# Engineering an antibody Fv against uracil-DNA glycosylase

The target was uracil-DNA glycosylase from Sporolactobacillaceae, possibly a single domain of it.

Target sequence: MNEEIIDHYHCCASCRHFRIQTGEGKRVTMCSRLGYETKPGYQFNCWDPKPRVKRAMERKLNKG

Starting Fv, numbered sequentially along each chain: VH: QVKLQQSGAEFVKAGASVKLSCKTSGYTFNDYFMHWVKQSPGQGLEWIGEIFPRIDFINYNQKFKGKATLTVDKSSSTAYMHLNSLTSEDSAVYYCTSFEGEFNSWGQGTTVTVSS VL: DIELTQSPLSLPVSLGDQASISCTSSQSLLNSDGETYLHWYLQKPGQSPKLLIYTVSNRFSGVPDRFSGSGSGTDFTLKISRVEAADLGIYFCSQSDDDTTTFGGGTKLEIK

This is the structural model for those sequences.
């Protein structure tokens, strides 16, 4: 239950350090804290959710 | 390449509801936030809310809670906004948009005109 | 509730002039991650808004270097060094905090 809820929200695109850069029509997605290229759906242990996503996730964890 | 194609103009009576659509192509719909923005006569912009399909996350501007409902159809890469209990103050152009850093695309806008 | 106040509301110019547009926030826009998510858009007549400057001072792809953004904290400025006909329209600042997005009221850049 709790692991399933957390896994649902866990991705780079919901991370507060996720950045999207577009140059000459090419999209690159990055982790701004660590400087690495990533993909929106990747899951890493350093994940730090956007505060508004974190609040939504915590509300579901508290109900469950 | 990235395209946000919005549904056509709506001409409706006060008290009615409308459902606006935003069909996307050229990117992975589920992996990015979709936002909705209202542009009132006189050209003011108000953020209505956002939806992130991959994680089923929805966040509303408090002003629009109860007025707007955001949904998606993941299989057709389409975002929707339902506006209820329409009044003349709801007459505006409504945009869907992805404004995440350098990923910034806007739909062409849907004009909603509410008559008494 | 972060409010953005733009000035002037209307800015008449001659082609070739420098233009300067102000955006003032009701509170600091310095985010907890050390970034400032203050952006500038141009909406030309009959068009959707288009991004010009993101995160205070970064020009969006294809935006000429005559556009520059600056500022910190609560006070931000967009400058256009040599106004061209293609620059006419309404300029909006916007901000995103950890919760919401807000827009300034707009500045109409027009020929005097």
């Amino acid at each position: 239950m709790n692991e399933e809820i957390i896994d649902h929200y866990h991705c780079c695109a919901s991370c507060r350090h996720f950045r999207i850069q577009t140059g000459e029509g090419k999209r690159v997605t990055m982790c701004s804290r660590l400087g690495y290229e990533t993909k929106p759906g990747y899951q890493f242990n350093c994940w730090d959710p956007k505060p508004r996503v974190k609040r939504a996730m915590e509300r579901k964890l508290n109900k469950g | 390449q990235v395209k946000l194609q919005q549904s056509g103009a709506e001409f409706v009576k006060a008290g009615a509801s409308v459902k606006l659509s935003c069909k996307t192509s050229g990117y992975t719909f589920n992996d990015y936030f979709m936002h909705w923005v209202k542009q009132s006569p006189g050209q003011g912009l108000e953020w209505i809310g956002e939806i992130f399909p991959r994680i089923d996350f929805i966040n509303y501007n408090q002003k629009f809670k109860g007025k707007a409902t955001l949904t998606v159809d993941k299989s057709s890469s389409t975002a929707y906004m339902h506006l209820n209990s329409l009044t003349s103050e709801d007459s505006a152009v409504y945009y869907c948009t992805s404004f995440e850093g350098e990923f910034n695309s806007w739909g062409q806008g849907t004009t909603v005109t509410v008559s008494s | 509730d972060i409010e953005l106040t733009q000035s002037p509301l209307s800015l008449p110019v001659s082609l070739g002039d420098q233009a300067s547009i102000s955006c003032t926030s009701s509170q600091s826009l310095l985010n907890s991650d050390g970034e400032t998510y203050l952006h500038w858009y141009l909406q030309k007549p009959g068009q959707s808004p288009k991004l010009l400057i993101y995160t205070v001072s970064n020009r969006f792809s294809g935006v000429p270097d005559r556009f520059s953004g600056s500022g910190s904290g609560t006070d931000f400025t967009l400058k256009i060094s040599r106004v061209e006909a293609a620059d006419l329209g309404i300029y909006f600042c916007s901000q995103s905090d950890d919760d919401t997005t807000t827009f300034g009221g707009g500045t109409k850049l027009e020929i005097k």

All structures and binding effects described here were predicted by computation, not measured.

## Candidate 1

The first substitution was D to V at light-chain position 99 in CDR-L3, where aspartate formed a salt bridge with helical target residue R55. The complex was predicted to form less readily. Valine only grazed R55, and heavy-chain D56 lost its hydrogen bond to target H8. Removing the arginine's charge partner was the likely cost.

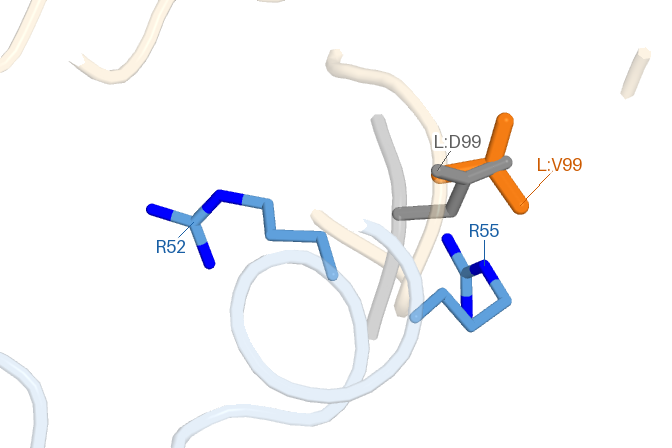
Light-chain D to V at position 99 near target R52 and R55, with the old side chain gray, the new one orange and target residues blue. Only one of the repeated predictions is pictured each time, with dashes for its possible hydrogen bonds; the text goes by what most predictions agree on, which may be fewer bonds.

## Candidate 2

Light-chain D33 in CDR-L1 formed a salt bridge with target R19. With D to E at position 33, the prediction was essentially no change in binding. The longer acid barely reached R19, and light-chain S32 lost its hydrogen bond to target R16, but light-chain E35 took over the salt bridge, probably compensating.

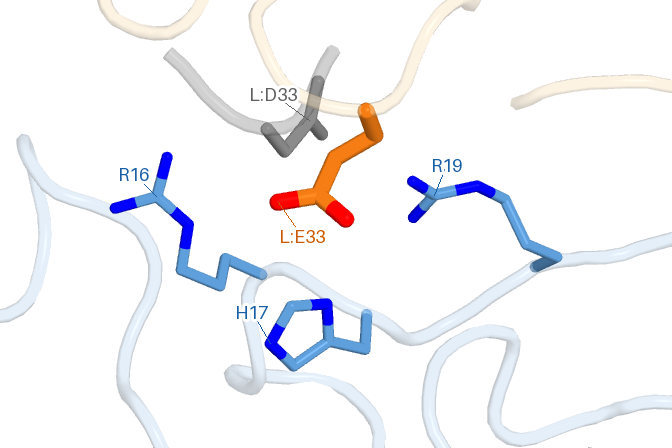
Light-chain D to E at position 33, with target R16, H17 and R19.

## Candidate 3

This candidate combined light-chain D to E at position 33 with three heavy-chain substitutions: T to D at 28 in CDR-H1, and G to N at 101 and N to S at 104 in CDR-H3. Of the old heavy-chain residues, only G101 even brushed the target, at I20.

Predicted binding surpassed that of the starting design, and all four were carried into the current lead. N101 grazed target R19, whose salt bridge again passed to light-chain E35. These contacts did not explain the gain, and no single substitution could be credited.

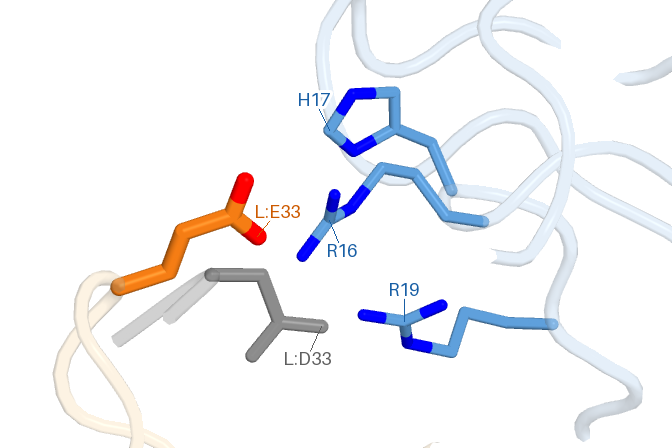
Light-chain D to E at position 33 in the combined candidate, with target R16, H17 and R19.

## Candidate 4

The heavy-chain substitutions were G to D at position 26 and Y to D at 32 in CDR-H1, and D to E at 56 in CDR-H2, joined by light-chain Y to F at 37 in CDR-L1. G26 had skimmed target R27, Y32 had rested against I20 and P40, and D56 and Y37 had hydrogen-bonded to H8 and R19, respectively.

The complex was predicted to form far less readily. Both hydrogen bonds and the Y32 packing disappeared, together probably outweighing a new salt bridge between heavy-chain D28 and target R27.

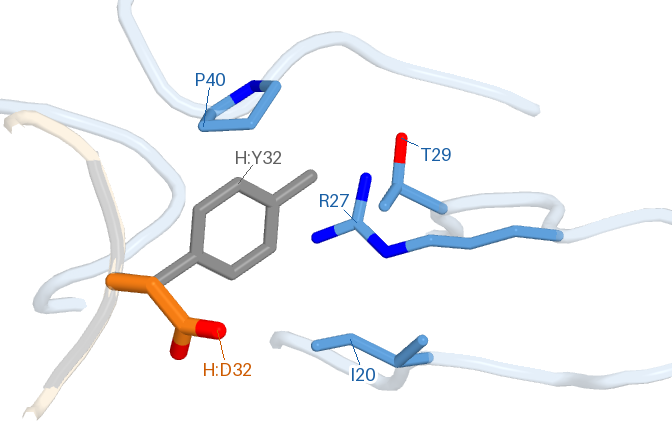
Heavy-chain Y to D at position 32, with target I20, R27, T29 and P40.

## Candidate 5

Heavy-chain Y to H at position 32, D to S at 56 and E to N at 102 accompanied light-chain D to L at 98. Besides the Y32 and D56 contacts just described, E102 in CDR-H3 had lightly touched target residues 20 to 22, and D98 in CDR-L3 had lain against target P51.

The predicted result was a large loss of binding. No reliable bound arrangement emerged, leaving the cause unresolved.

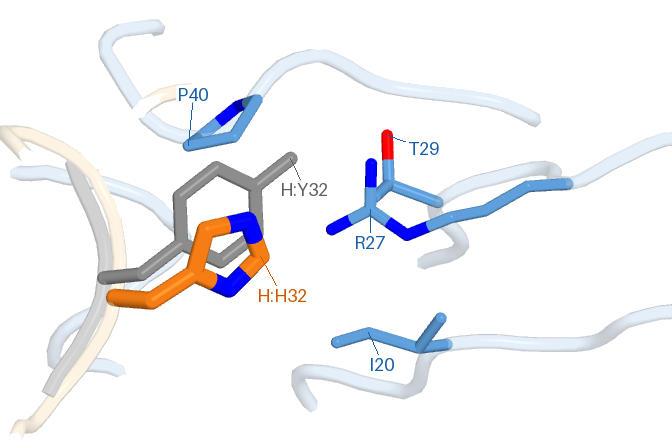
Heavy-chain Y to H at position 32, with target I20, R27, T29 and P40.

## Candidate 6

Heavy-chain F103 in CDR-H3 packed against I20 on a target strand. With F to Y at position 103, predicted binding exceeded that of the current lead, and tyrosine was kept. It retained I20 and reached target T22, while heavy-chain V2 and E102 gained packing against target R27 and R19. The broader contact probably helped.

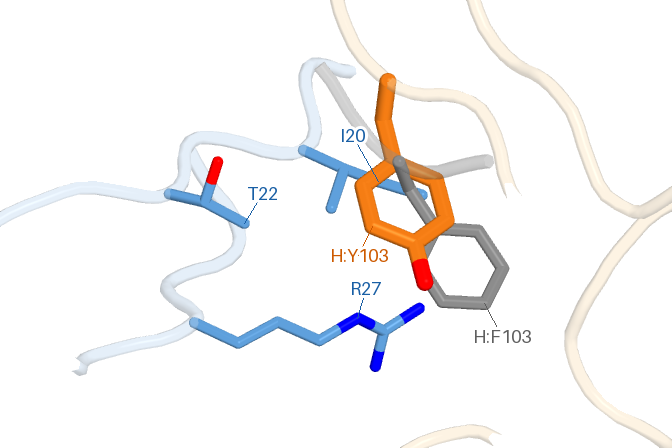
Heavy-chain F to Y at position 103, with target I20, T22 and R27.

## Candidate 7

Next came E to Y at light-chain position 33, where glutamate only brushed target loop residue R16. The complex was predicted to form about as readily, so glutamate stayed. Tyrosine packed against R16 and hydrogen-bonded to target D48, but heavy-chain R54 lost contact with target C11, perhaps offsetting the gain.

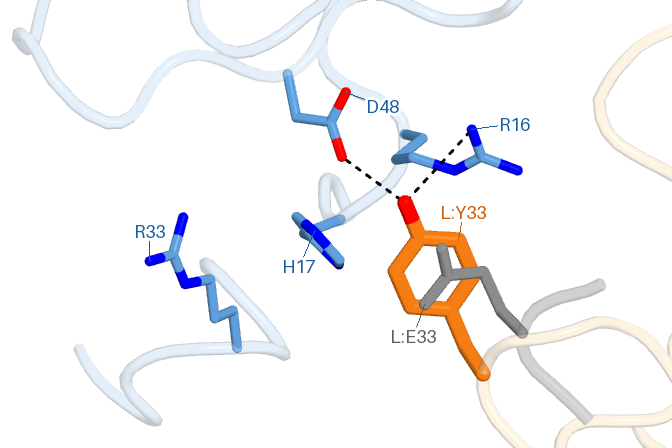
Light-chain E to Y at position 33, with target R16, H17, R33 and D48.

## Candidate 8

The heavy chain received Y to I at position 27 and F to R at 33 in CDR-H1, plus E to P at 102; the light chain received E to D at 35 in CDR-L1. Y27 had grazed target R27, F33 had packed against K50 and R52, and both glutamates had formed salt bridges with R19.

A large loss of binding was predicted, with no dependable model of the complex. Arginine beside two positive target residues, or proline constraining CDR-H3, might have contributed, but neither was tested alone.

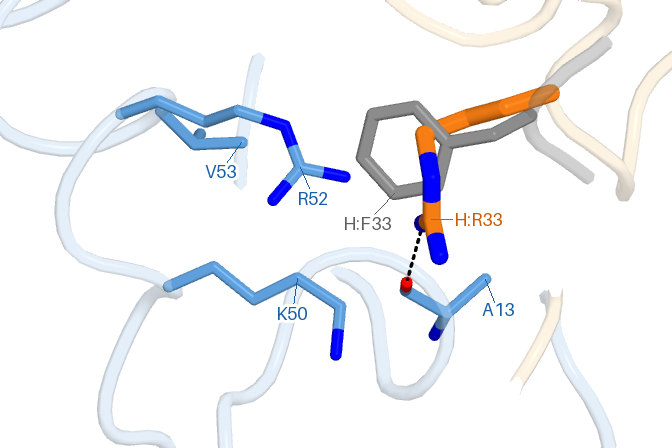
Heavy-chain F to R at position 33, with target A13, K50, R52 and V53.

## Candidate 9

Heavy-chain Y103, which contacted target I20 and T22, underwent Y to I. Predicted binding surpassed that of the current lead, and isoleucine was carried forward. It packed against target I20 and R27. Although some packing elsewhere was lost, heavy-chain N101 and E102 both gained hydrogen bonds to the I20 backbone, suggesting that the smaller side chain let CDR-H3 settle along the strand.

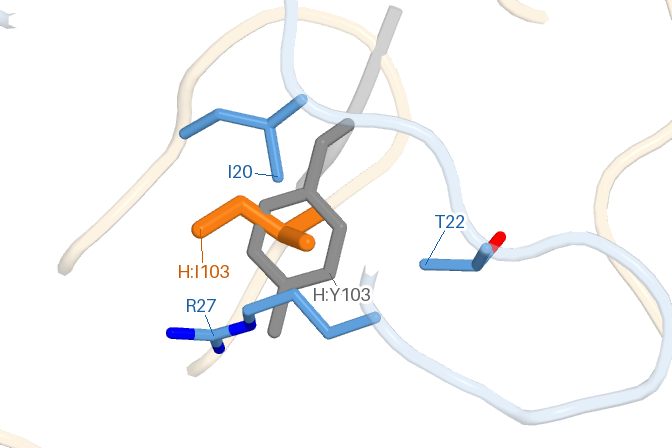
Heavy-chain Y to I at position 103, with target I20, T22 and R27.

## Candidate 10

Light-chain D98 lay against target P51 and shared a backbone hydrogen bond with R52. After D to K at position 98, the complex was predicted to form less readily. Lysine barely met R52, and light-chain E33 lost a salt bridge with target R19. A positive charge probably suited this basic helix poorly.

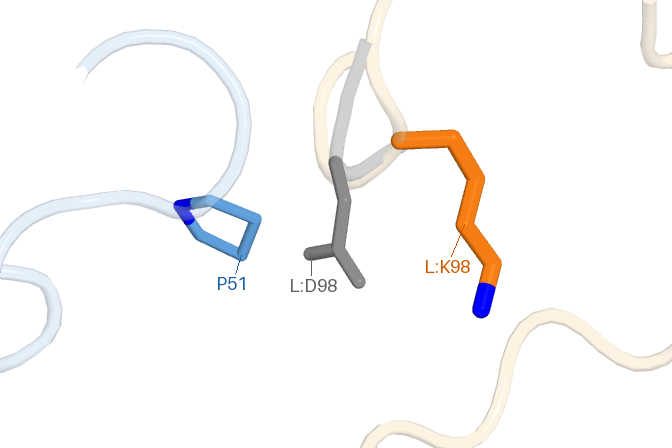
Light-chain D to K at position 98, with target P51.

## Candidate 11

The substitution F to L at heavy-chain position 52 in CDR-H2 replaced a ring touching target C11, A13 and S14. An improvement in binding was predicted, and this became the current lead. Leucine kept A13 and S14, while heavy-chain Y32 and R54 gained target T29 and G41. Less bulk may have allowed a closer fit around these small helical residues.

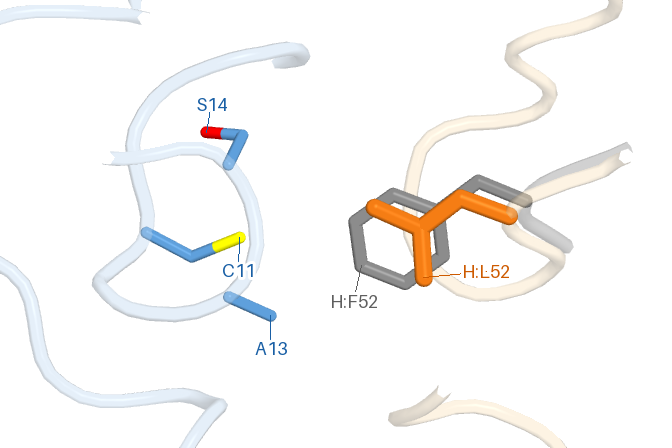
Heavy-chain F to L at position 52, with target C11, A13 and S14.

## Candidate 12

Heavy-chain Y32 now spanned target I20, R27 and T29. With Y to L at position 32, predicted binding trailed far behind the current lead. Leucine scarcely reached I20, and heavy-chain N101 lost its packing there too. Covering these strand residues apparently required tyrosine's long, flat side chain.

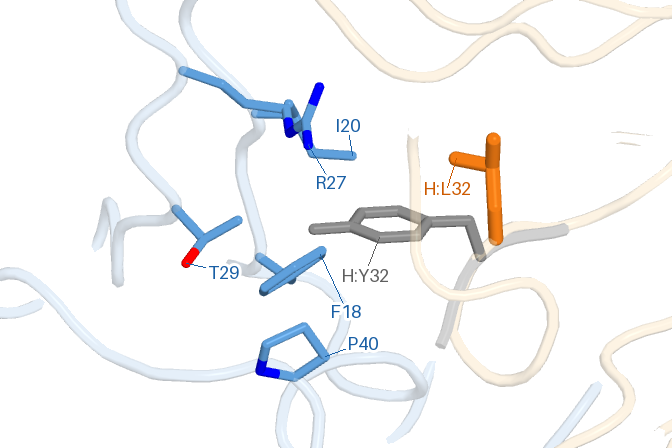
Heavy-chain Y to L at position 32, with target F18, I20, R27, T29 and P40.

## Candidate 13

Heavy-chain N101 packed against target R19 and I20 and hydrogen-bonded to the I20 backbone. After N to F at position 101, the complex was predicted to form far less readily. Phenylalanine made no lasting contact, and CDR-H2 lost interactions with target H8 and V53. The ring's inability to replace the amide's hydrogen bond probably mattered.

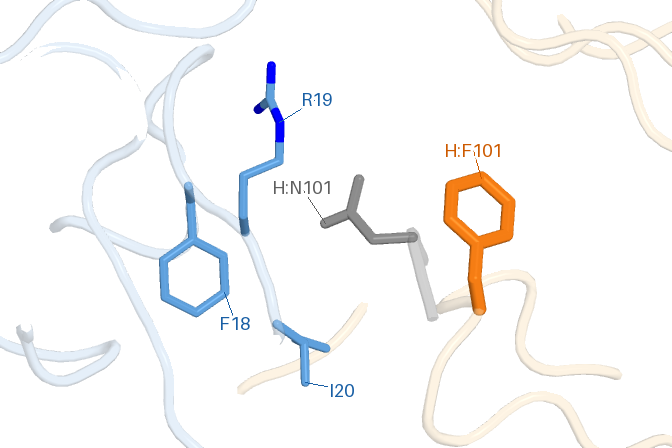
Heavy-chain N to F at position 101, with target F18, R19 and I20.

## Candidate 14

Heavy-chain D to W at position 31 and F to S at 33 were combined with light-chain E to Q at 35 and D to W at 98. In that order, the old residues had contacted target P40, K50 and R52, R19, and P51.

The prediction was a large loss of binding. Both tryptophans made wider contacts, but S33 no longer held the target, the E35 salt bridge vanished, and heavy-chain E50 lost its salt bridge with target R52. Added bulk apparently could not offset these combined losses.

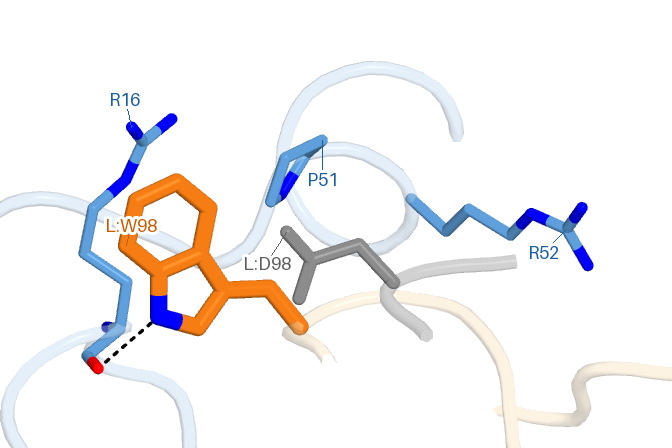
Light-chain D to W at position 98, with target R16, P51 and R52.

## Candidate 15

The substitution N to G at heavy-chain position 101 removed the amide bonded to the target I20 backbone, restoring the starting residue. Predicted binding fell far below that of the current lead. Glycine only skimmed I20, and contacts with target H8, R16 and V53 were lost elsewhere. Since both a large and a minimal replacement fared poorly, asparagine's hydrogen bonding probably mattered more than size alone.

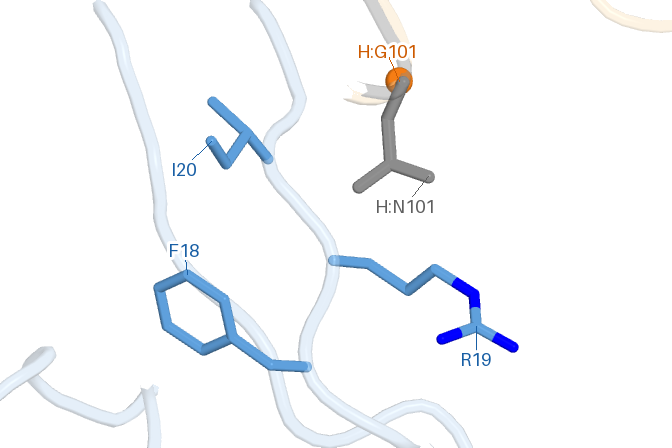
Heavy-chain N to G at position 101, with target F18, R19 and I20.

## Candidate 16

Heavy-chain I55 in CDR-H2 packed against target Y9 and V53, its backbone hydrogen-bonding to H8. With I to M at position 55, the complex was predicted to form less readily. Methionine kept that bond and Y9 but exchanged V53 for packing against H8 and S14, while heavy-chain L52 lost S14 and D56 lost H8. Branched isoleucine probably bridged the two target helices better.

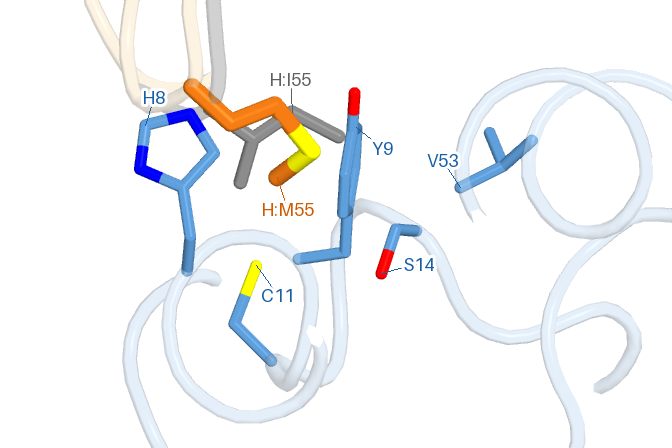
Heavy-chain I to M at position 55, with target H8, Y9, C11, S14 and V53.

## The final design and the target's preferences

Candidate 11 was the best overall, with a confidently modelled interface and far better predicted binding than the start. It carried heavy-chain D28, L52, N101, I103 and S104, and light-chain E33.

Final sequence: VH: QVKLQQSGAEFVKAGASVKLSCKTSGYDFNDYFMHWVKQSPGQGLEWIGEILPRIDFINYNQKFKGKATLTVDKSSSTAYMHLNSLTSEDSAVYYCTSFENEISSWGQGTTVTVSS VL: DIELTQSPLSLPVSLGDQASISCTSSQSLLNSEGETYLHWYLQKPGQSPKLLIYTVSNRFSGVPDRFSGSGSGTDFTLKISRVEAADLGIYFCSQSDDDTTTFGGGTKLEIK

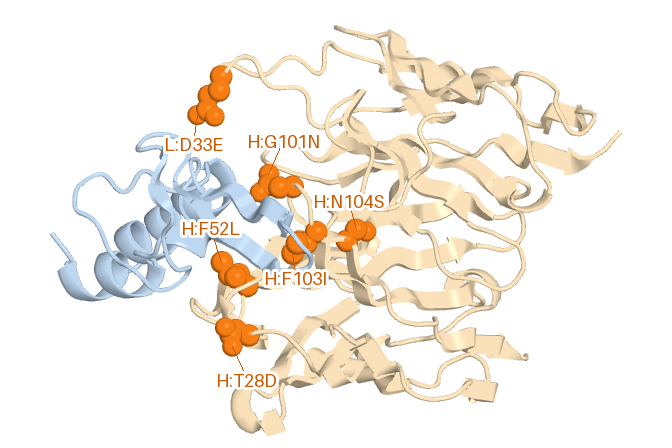
The final complex, with the target pale blue, the binder pale orange and side chains differing from the start as orange spheres.

Around target I20, the predictions favored a hydrogen-bonding asparagine at heavy-chain 101, isoleucine over an aromatic ring at 103, and tyrosine at 32. Along the target helices, they favored leucine at heavy-chain 52 and isoleucine at 55, with F33 and F57 remaining packed against target R52.

The target's arginines were met by acids: heavy-chain E50 at R52, light-chain D99 at R55, and light-chain E35 at R19, supported by the more tolerant position 33. The predictions argued against removing the charge at light-chain 99, reversing it at 98, replacing heavy-chain Y32 or N101, or trading established salt bridges for bulk.